A tyrosine juts from a helix of Peptococcus hypoxanthine phosphoribosyltransferase, next to an exposed strand edge. That helix and edge form the target site for a 73-residue minibinder.

Target: MLKGHREVLVSRETIAKTVAEIGAAINRDYDKNTDRPLVVISLLKGAMVFTADLIRTLNMPVRLEVLVASSYGDGTVSTRQVNVKYQSFDSLEGCDVLLVDDITDSGNTLKAVGAYIQQYNPATVRYCSFLDKPSRREVDIEIDYIGLDIPDEFVIGYGLDYAGQYRELPDICVIREGDAQ

Starting binder: DRDDDFDRDRGRAYAFFFFPDEEGDISIFMFDLNLLSDDDDDDDSPADRYRRIARRLSGMSNSERIAYLRSLR

Modelled complex:
């Protein structure tokens, strides 16, 4: 129970504005007059709330897909493991793909899943992350659409969880260890 | 082979290996070949390290591949 120690970092009003700005940027980059959809792959569970808002801002046909990935234990400096537990698609051949995540810190999941998606021979793969924590980066990755850079804080809400909880919060909030004492 | 993905164009040398684990999930192993320590051979290029890893994976079961890849520093 963390109610007394939650501090709003990103209000729901700022979230809505940021989502609209990301959507506008995507709409400038993709042709709305195509019969081929933009394939949006949401990294569940964290990205589901952001993805649901984002796709409703887009002005071209969207094919929504999902992928569930987890990091294996502790990696080393040179070695990382990511497991794909579920994917909703069989083919991405020739598709324009947008891989969507809620927050990127190390970059390991996006890099690994991006490489995996390339095995399906898409035409293009671009990356979108609602939050970016670049101070925690461990791998080289360029993220095409970033909502907000945030400081090195532990965040919850808007799909982001702590121990499976707080995803439903409408704001993004900070939890600071030690303030709970 | 689609198991063998090598990104040379970014000034870093990443290798990716993809295979099902015992539970049927797809395991993705990602290596920074420039940071990977090996048998103290200073002449190894990233491409040579990649080929040596790929060669060792040949003939292994998926469980042996997971154990081997997890053992790399």
């Amino acid at each position: 129970m963390l109610k007394g120690h939650r501090e709003v970092l990103v209000s729901r009003e700022t979230i809505a504005k940021t989502v609209a700005e990301i959507g506008a940027a995507i709409n400038r980059d993709y042709d709305k007059n195509t019969d081929r959809p933009l394939v949006v792959i949401s990294l569940l569970k964290g990205a589901m709330v952001f993805t649901a808002d984002l796709i409703r801002t887009l002005n071209m046909p969207v094919r929504l897909e999902v992928l569930v990935a987890s990091s294996y234990g502790d990696g080393t400096v040179s070695t990382r493991q990511v497991n794909v537990k579920y994917q909703s698609f069989d083919s991405l051949e020739g598709c324009d793909v947008l891989l969507v995540d809620d927050i990127t810190d190390s970059g390991n999941t996006l890099k690994a899943v991006g490489a995996y998606i390339q095995q399906y021979n898409p035409a293009t793969v671009r990356y979108c992350s609602f939050l970016d924590k670049p101070s925690r980066r461990e791998v080289d990755i360029e993220i095409d659409y970033i909502g907000l850079d945030i400081p090195d804080e532990f965040v919850i809400g808007y799909g982001l969880d702590y121990a499976g909880q707080y995803r439903e919060l409408p704001d993004i909030c900070v939890i600071r260890e030690g303030d709970a004492q | 082979d689609r198991d063998d993905d090598f990104d040379r164009d970014r000034g870093r040398a990443y290798a990716f290996f993809f295979f099902p684990d015992e539970e049927g999930d797809i395991s993705i192993f990602m290596f920074d070949l420039n940071l990977l320590s090996d048998d103290d051979d200073d002449d190894d290029s990233p491409a040579d390290r990649y080929r040596r890893i790929a060669r060792r994976l040949s003939g292994m079961s998926n469980s042996e591949r997971i154990a081997y890849l997890r053992s790399l520093r």

Nothing here is measured: the structures are computed, and every verdict on binding is inferred from them. At the outset, the binder's third strand pairs with target S78 to V84, and its sheet faces the helix bearing Y116. Each candidate is compared with the parent sequence, the best design so far.

How should I28M rank against the parent sequence in binding the target?

Prediction: Far below it. Binder I28 pairs its backbone with target V82 and nestles among V82, V84, A112 and Y116. With methionine, no reliable complex emerges. This hydrophobic patch probably suits a compact, branched side chain better than a long, flexible one.

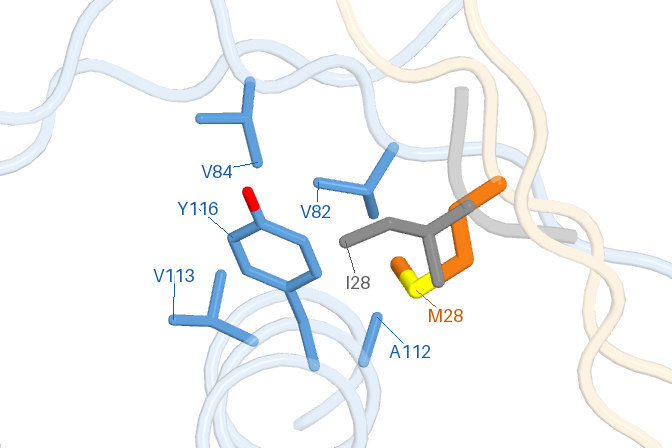
I28M laid onto the parent's pose near V82, V84, A112, V113 and Y116, with the old side chain gray, the new one orange and target residues blue. Dashes in these pictures mark polar contacts in a single prediction; the description keeps to bonds found in a majority of the models.

True or false: A15G makes the design a weaker binder.

Prediction: False, it becomes stronger, and A15G is carried forward. Neither alanine nor glycine at this second-strand position keeps a steady hold on the target, so contacts do not explain the gain.

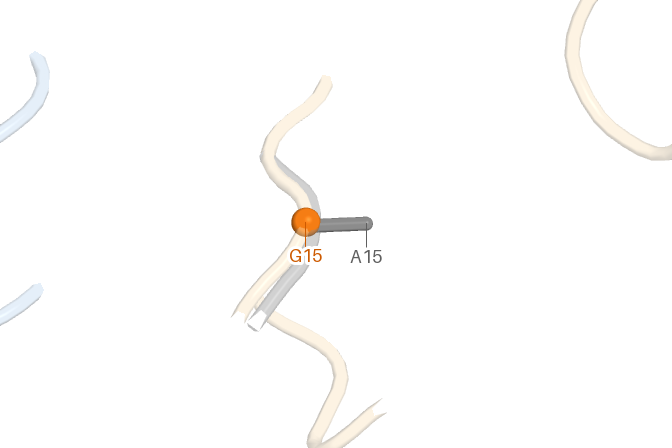
A15G, with no target residue close enough to draw.

True or false: D4A+D5R+S27N would boost affinity.

Prediction: True, affinity goes up, and all three replacements stay. The binder's first strand gains a foothold where two aspartates had none: A4 hydrogen-bonds to target Q119 through its backbone, and R5 lies against A115, Q118 and Q119. Binder position 27 switches its hydrogen bond from target N83 to Q81, and binder D9 gains a salt bridge to K111. Wider coverage of the helix may help, but no single replacement can be credited.

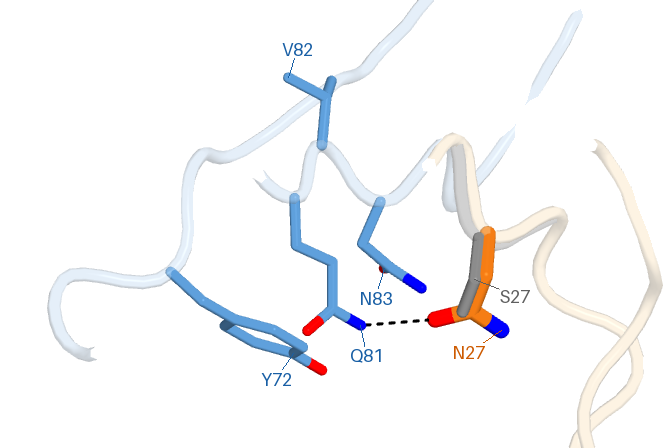
S27N beside target Y72, Q81, V82 and N83.

Is F29Y+L36P+R70A likely to gain or lose affinity?

Prediction: Likely to lose it. Binder Y29 keeps the phenylalanine's contact with target Q81 and adds a hydrogen bond. However, A70 gives up the arginine's bond to Q81, and P36 loses the leucine's contact with target S78. These losses may outweigh the new bond.

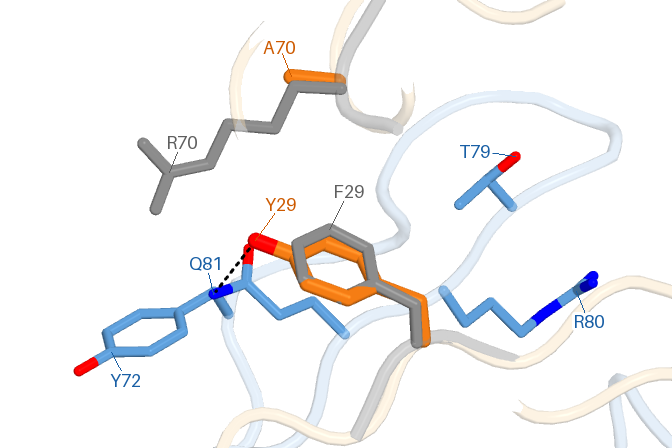
F29Y+R70A near target Y72, T79, R80 and Q81.

Where should R10G rank against the parent sequence?

Prediction: About level, so the parent is kept. In this binder loop, arginine rests on target E142, while glycine only grazes D140. The long side chain seems to contribute little.

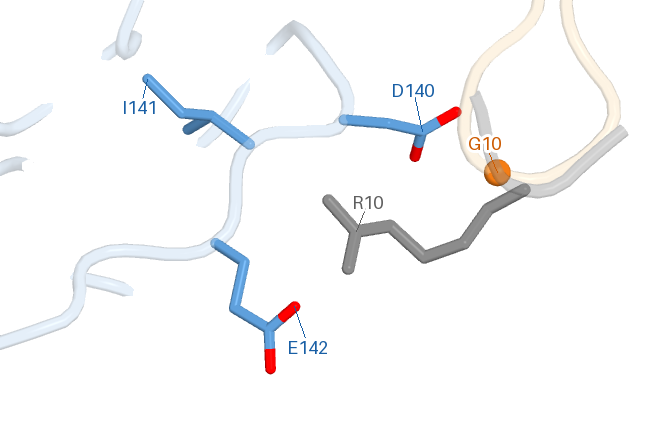
R10G beside target D140, I141 and E142.

True or false: R2K+R10L+F29D weakens binding.

Prediction: True, it becomes far weaker, with no dependable pose. In the parent, binder R2 bonds to target Q119 through its backbone, R10 touches E142, and F29 leans on Q81. Since position 10 tolerates glycine, the missing arginine is an unlikely cause. Exchanging an aromatic ring for a charge in the pairing strand is a plausible one, though it is not tested alone.

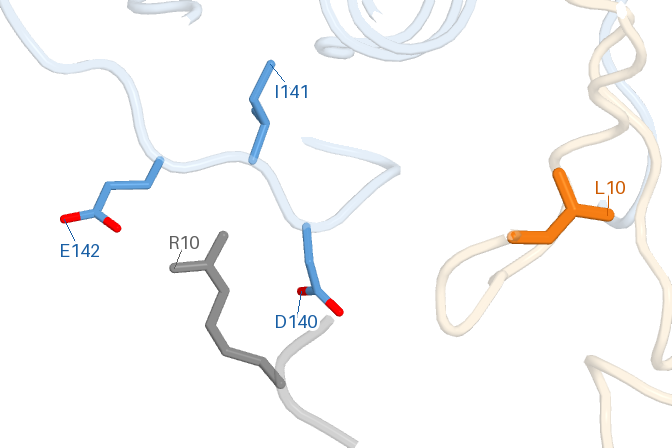
R10L laid onto the parent's pose near target D140, I141 and E142.

True or false: D9E+R12N+F18H+M30T would raise affinity.

Prediction: False; affinity goes down. Binder T30 keeps its backbone pairing with target R80 but lacks methionine's reach across R80, N108, K111 and A112. Binder H18 adds a hydrogen bond to target Q119 but leaves A115. Binder E9 drops the salt bridge to K111, and N12 trades one with D140 for a hydrogen bond. Thinner packing on the helix is a likely contributor.

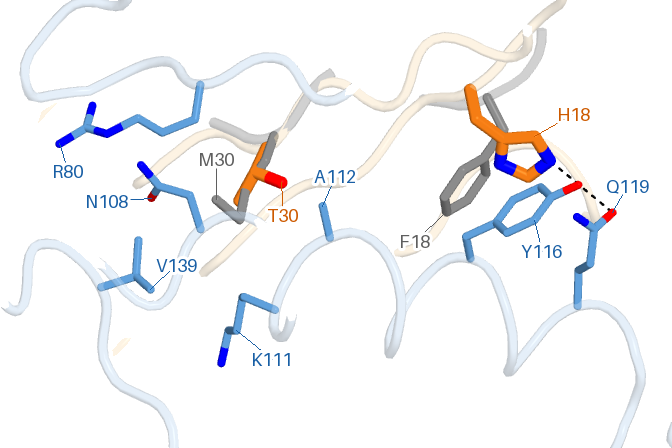
M30T+F18H among target R80, N108, K111, A112, Y116 and Q119.

Should D1Q+A4T+F31D+D32Y gain or lose affinity?

Prediction: It should lose a great deal. Binder Y32 reaches target R80, N108 and V139, but this position's backbone pairing with S78 disappears. Binder D31 scarcely meets target T79, where phenylalanine had rested. Binder positions 1 and 4 lose their backbone bonds to Q119. Loosening both the paired strand and the N-terminus probably costs more than the tyrosine adds.

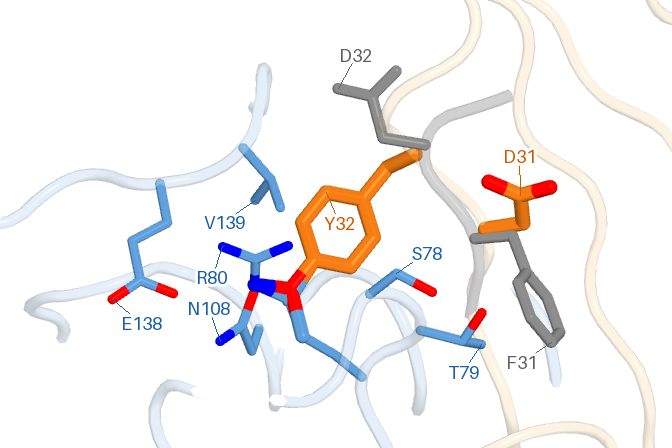
D32Y+F31D near target S78, T79, R80, N108 and V139.

How does Y14H+D21E+I28V compare with the parent sequence?

Prediction: It ranks below. Binder V28 still pairs with target V82 and touches A112, but, one carbon shorter, misses V84 and Y116. Binder H14 retains target K111 while losing the tyrosine's contact with V139 and its bond to the D140 backbone. Binder position 21 stays marginal. Either smaller side chain could account for the drop.

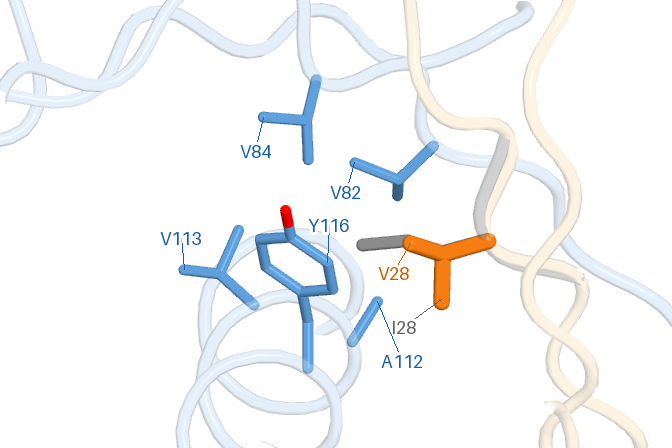
I28V among target V82, V84, A112, V113 and Y116.

True or false: A4G+Y14K+D25N+L72Q makes a weaker binder.

Prediction: True, it becomes weaker. Neutral binder N25 still touches target K85 but cannot form a salt bridge. Binder K14 only brushes target K111 and V139, and may be repelled by that lysine. Binder G4 loses the bond to Q119. A new backbone bond from binder Q72 to target T79 apparently does not compensate.

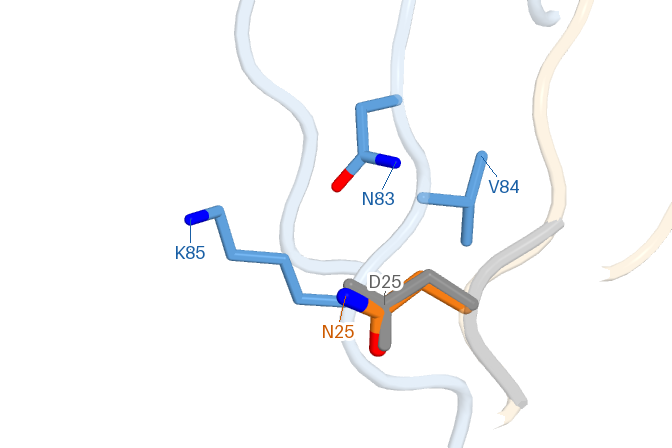
D25N beside target N83, V84 and K85.

True or false: D9S+R10G+I26L+D39E would improve affinity.

Prediction: True, affinity rises, and this candidate becomes the parent sequence. Binder L26 keeps the backbone pairing with target V84 and the contact with Y116, and now also presses against V84. Binder S9 exchanges a salt bridge for hydrogen bonds to target K111 and D140, while G10 bonds to D140 through its backbone. Binder R12 shifts from D140 to the E138 backbone, and E39 stays clear of the target. R10G alone is neutral, so the gain presumably comes from the other replacements or the combination.

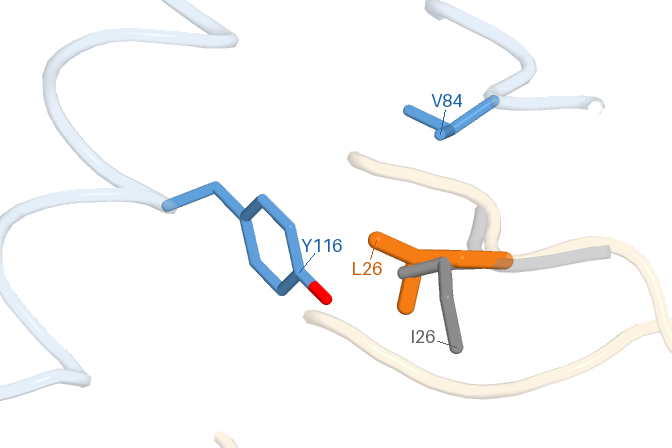
I26L beside target V84 and Y116.

Is R2N+R5S+R73S likely to gain or lose affinity?

Prediction: Likely to lose a lot. Binder S5 is too short to cover target A115, Q118 and Q119 as arginine does, and binder positions 2 and 4 lose their backbone bonds to Q119. Binder S9 and G10 also let go of D140. Binder S73 trades contact with target T76 for a backbone bond to S78. Despite new salt bridges elsewhere, the N-terminal segment appears to lose its grip.

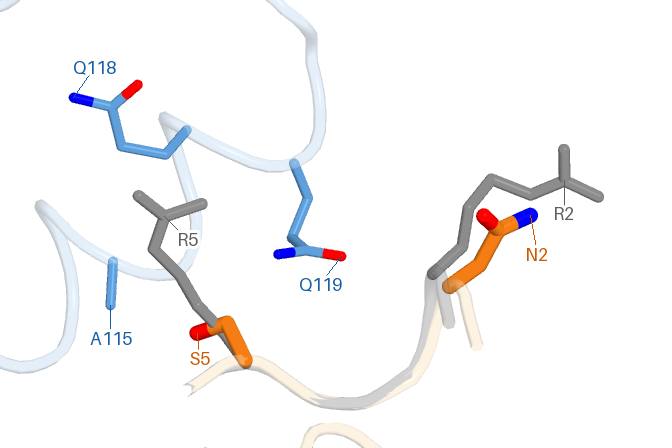
R5S+R2N near target A115, Q118 and Q119.

How should D3N+D7E+F19Y+S37R rank against the parent sequence?

Prediction: Above it, and all four replacements are carried forward. Binder E7 just reaches target K111 and A115, and the other three positions have no steady contact before or after. Binder I28 regains contact with target V84. Such small shifts leave the gain largely unexplained.

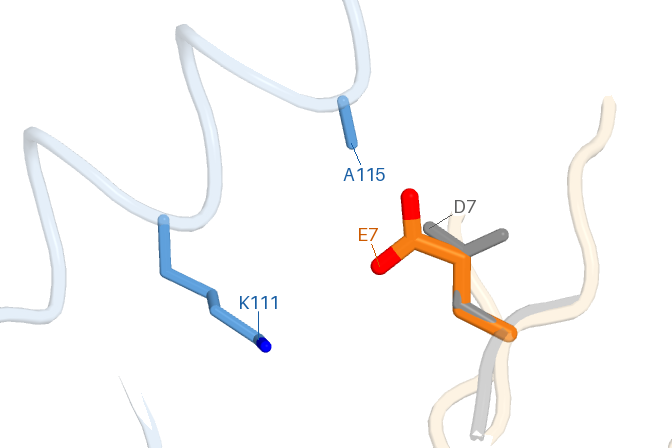
D7E near target K111 and A115.

True or false: N27D weakens binding.

Prediction: True, by a wide margin, and no convincing pose remains. Binder N27 hydrogen-bonds to target Q81. Aspartate is similar in size but is charged and cannot donate a side-chain hydrogen bond. Both serine and asparagine support a complex, suggesting that this position needs a neutral donor.

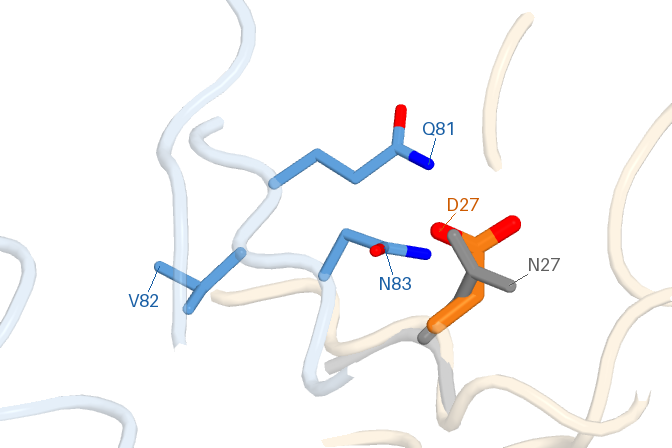
N27D laid onto the parent's pose near target Q81, V82 and N83.

True or false: D25Q+I28H+L35H+L36K would boost affinity.

Prediction: False; affinity falls steeply, and the model cannot place the binder with confidence. The replacements remove binder D25's charge opposite target K85, the leucine on S78 and a second, peripheral leucine. They also put a polar ring where binder I28 meets target V84, A112, V113 and Y116. Histidine is a likely culprit there, given the methionine result, but is not isolated.

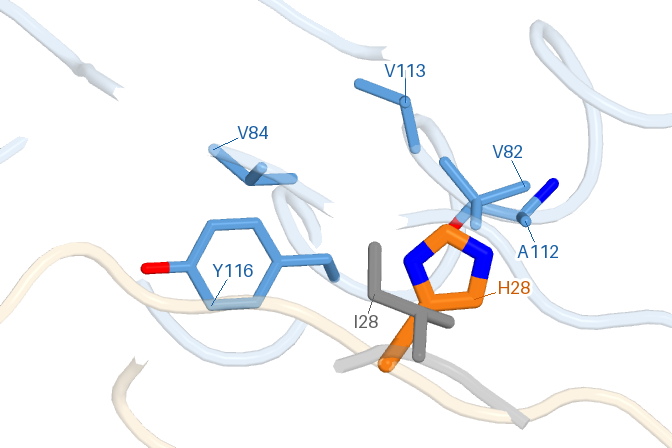
I28H laid onto the parent's pose among target V82, V84, A112, V113 and Y116.

The best design is the candidate that adds D3N+D7E+F19Y+S37R to the earlier retained replacements. It is predicted to bind far better than the start, with a confidently modelled interface.

Final binder: DRNARFERSGGRAYGFFFYPDEEGDLNIFMFDLNLLRDEDDDDDSPADRYRRIARRLSGMSNSERIAYLRSLR

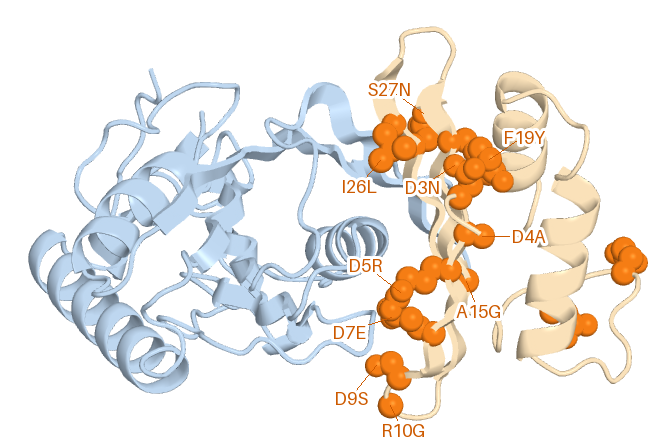
The final complex, with the target pale blue, the binder pale orange and side chains that differ from the start as orange spheres.

What does this target want from a binder?

The predictions favor a strand whose positions 26, 28, 30 and 32 pair with target V84, V82, R80 and S78. The clearest preferences are isoleucine at binder 28, facing the hydrophobic patch by target Y116, and a neutral hydrogen-bond donor at 27. Methionine at 28 and aspartate at 27 are each enough to undo the modelled complex.

The remaining preferences come from grouped replacements and are less certain. On the binder, they are leucine at 26, methionine at 30, aromatic rings at 14, 18, 29 and 31, aspartate at 25 opposite target K85, and arginine at 5 along the helix near Q119. Small residues at binder 9 and 10 fit beside target D140. The predictions discourage shortening the side chains that cover the helix, putting acids at 29 or 31, and giving up backbone pairing for new side-chain contacts.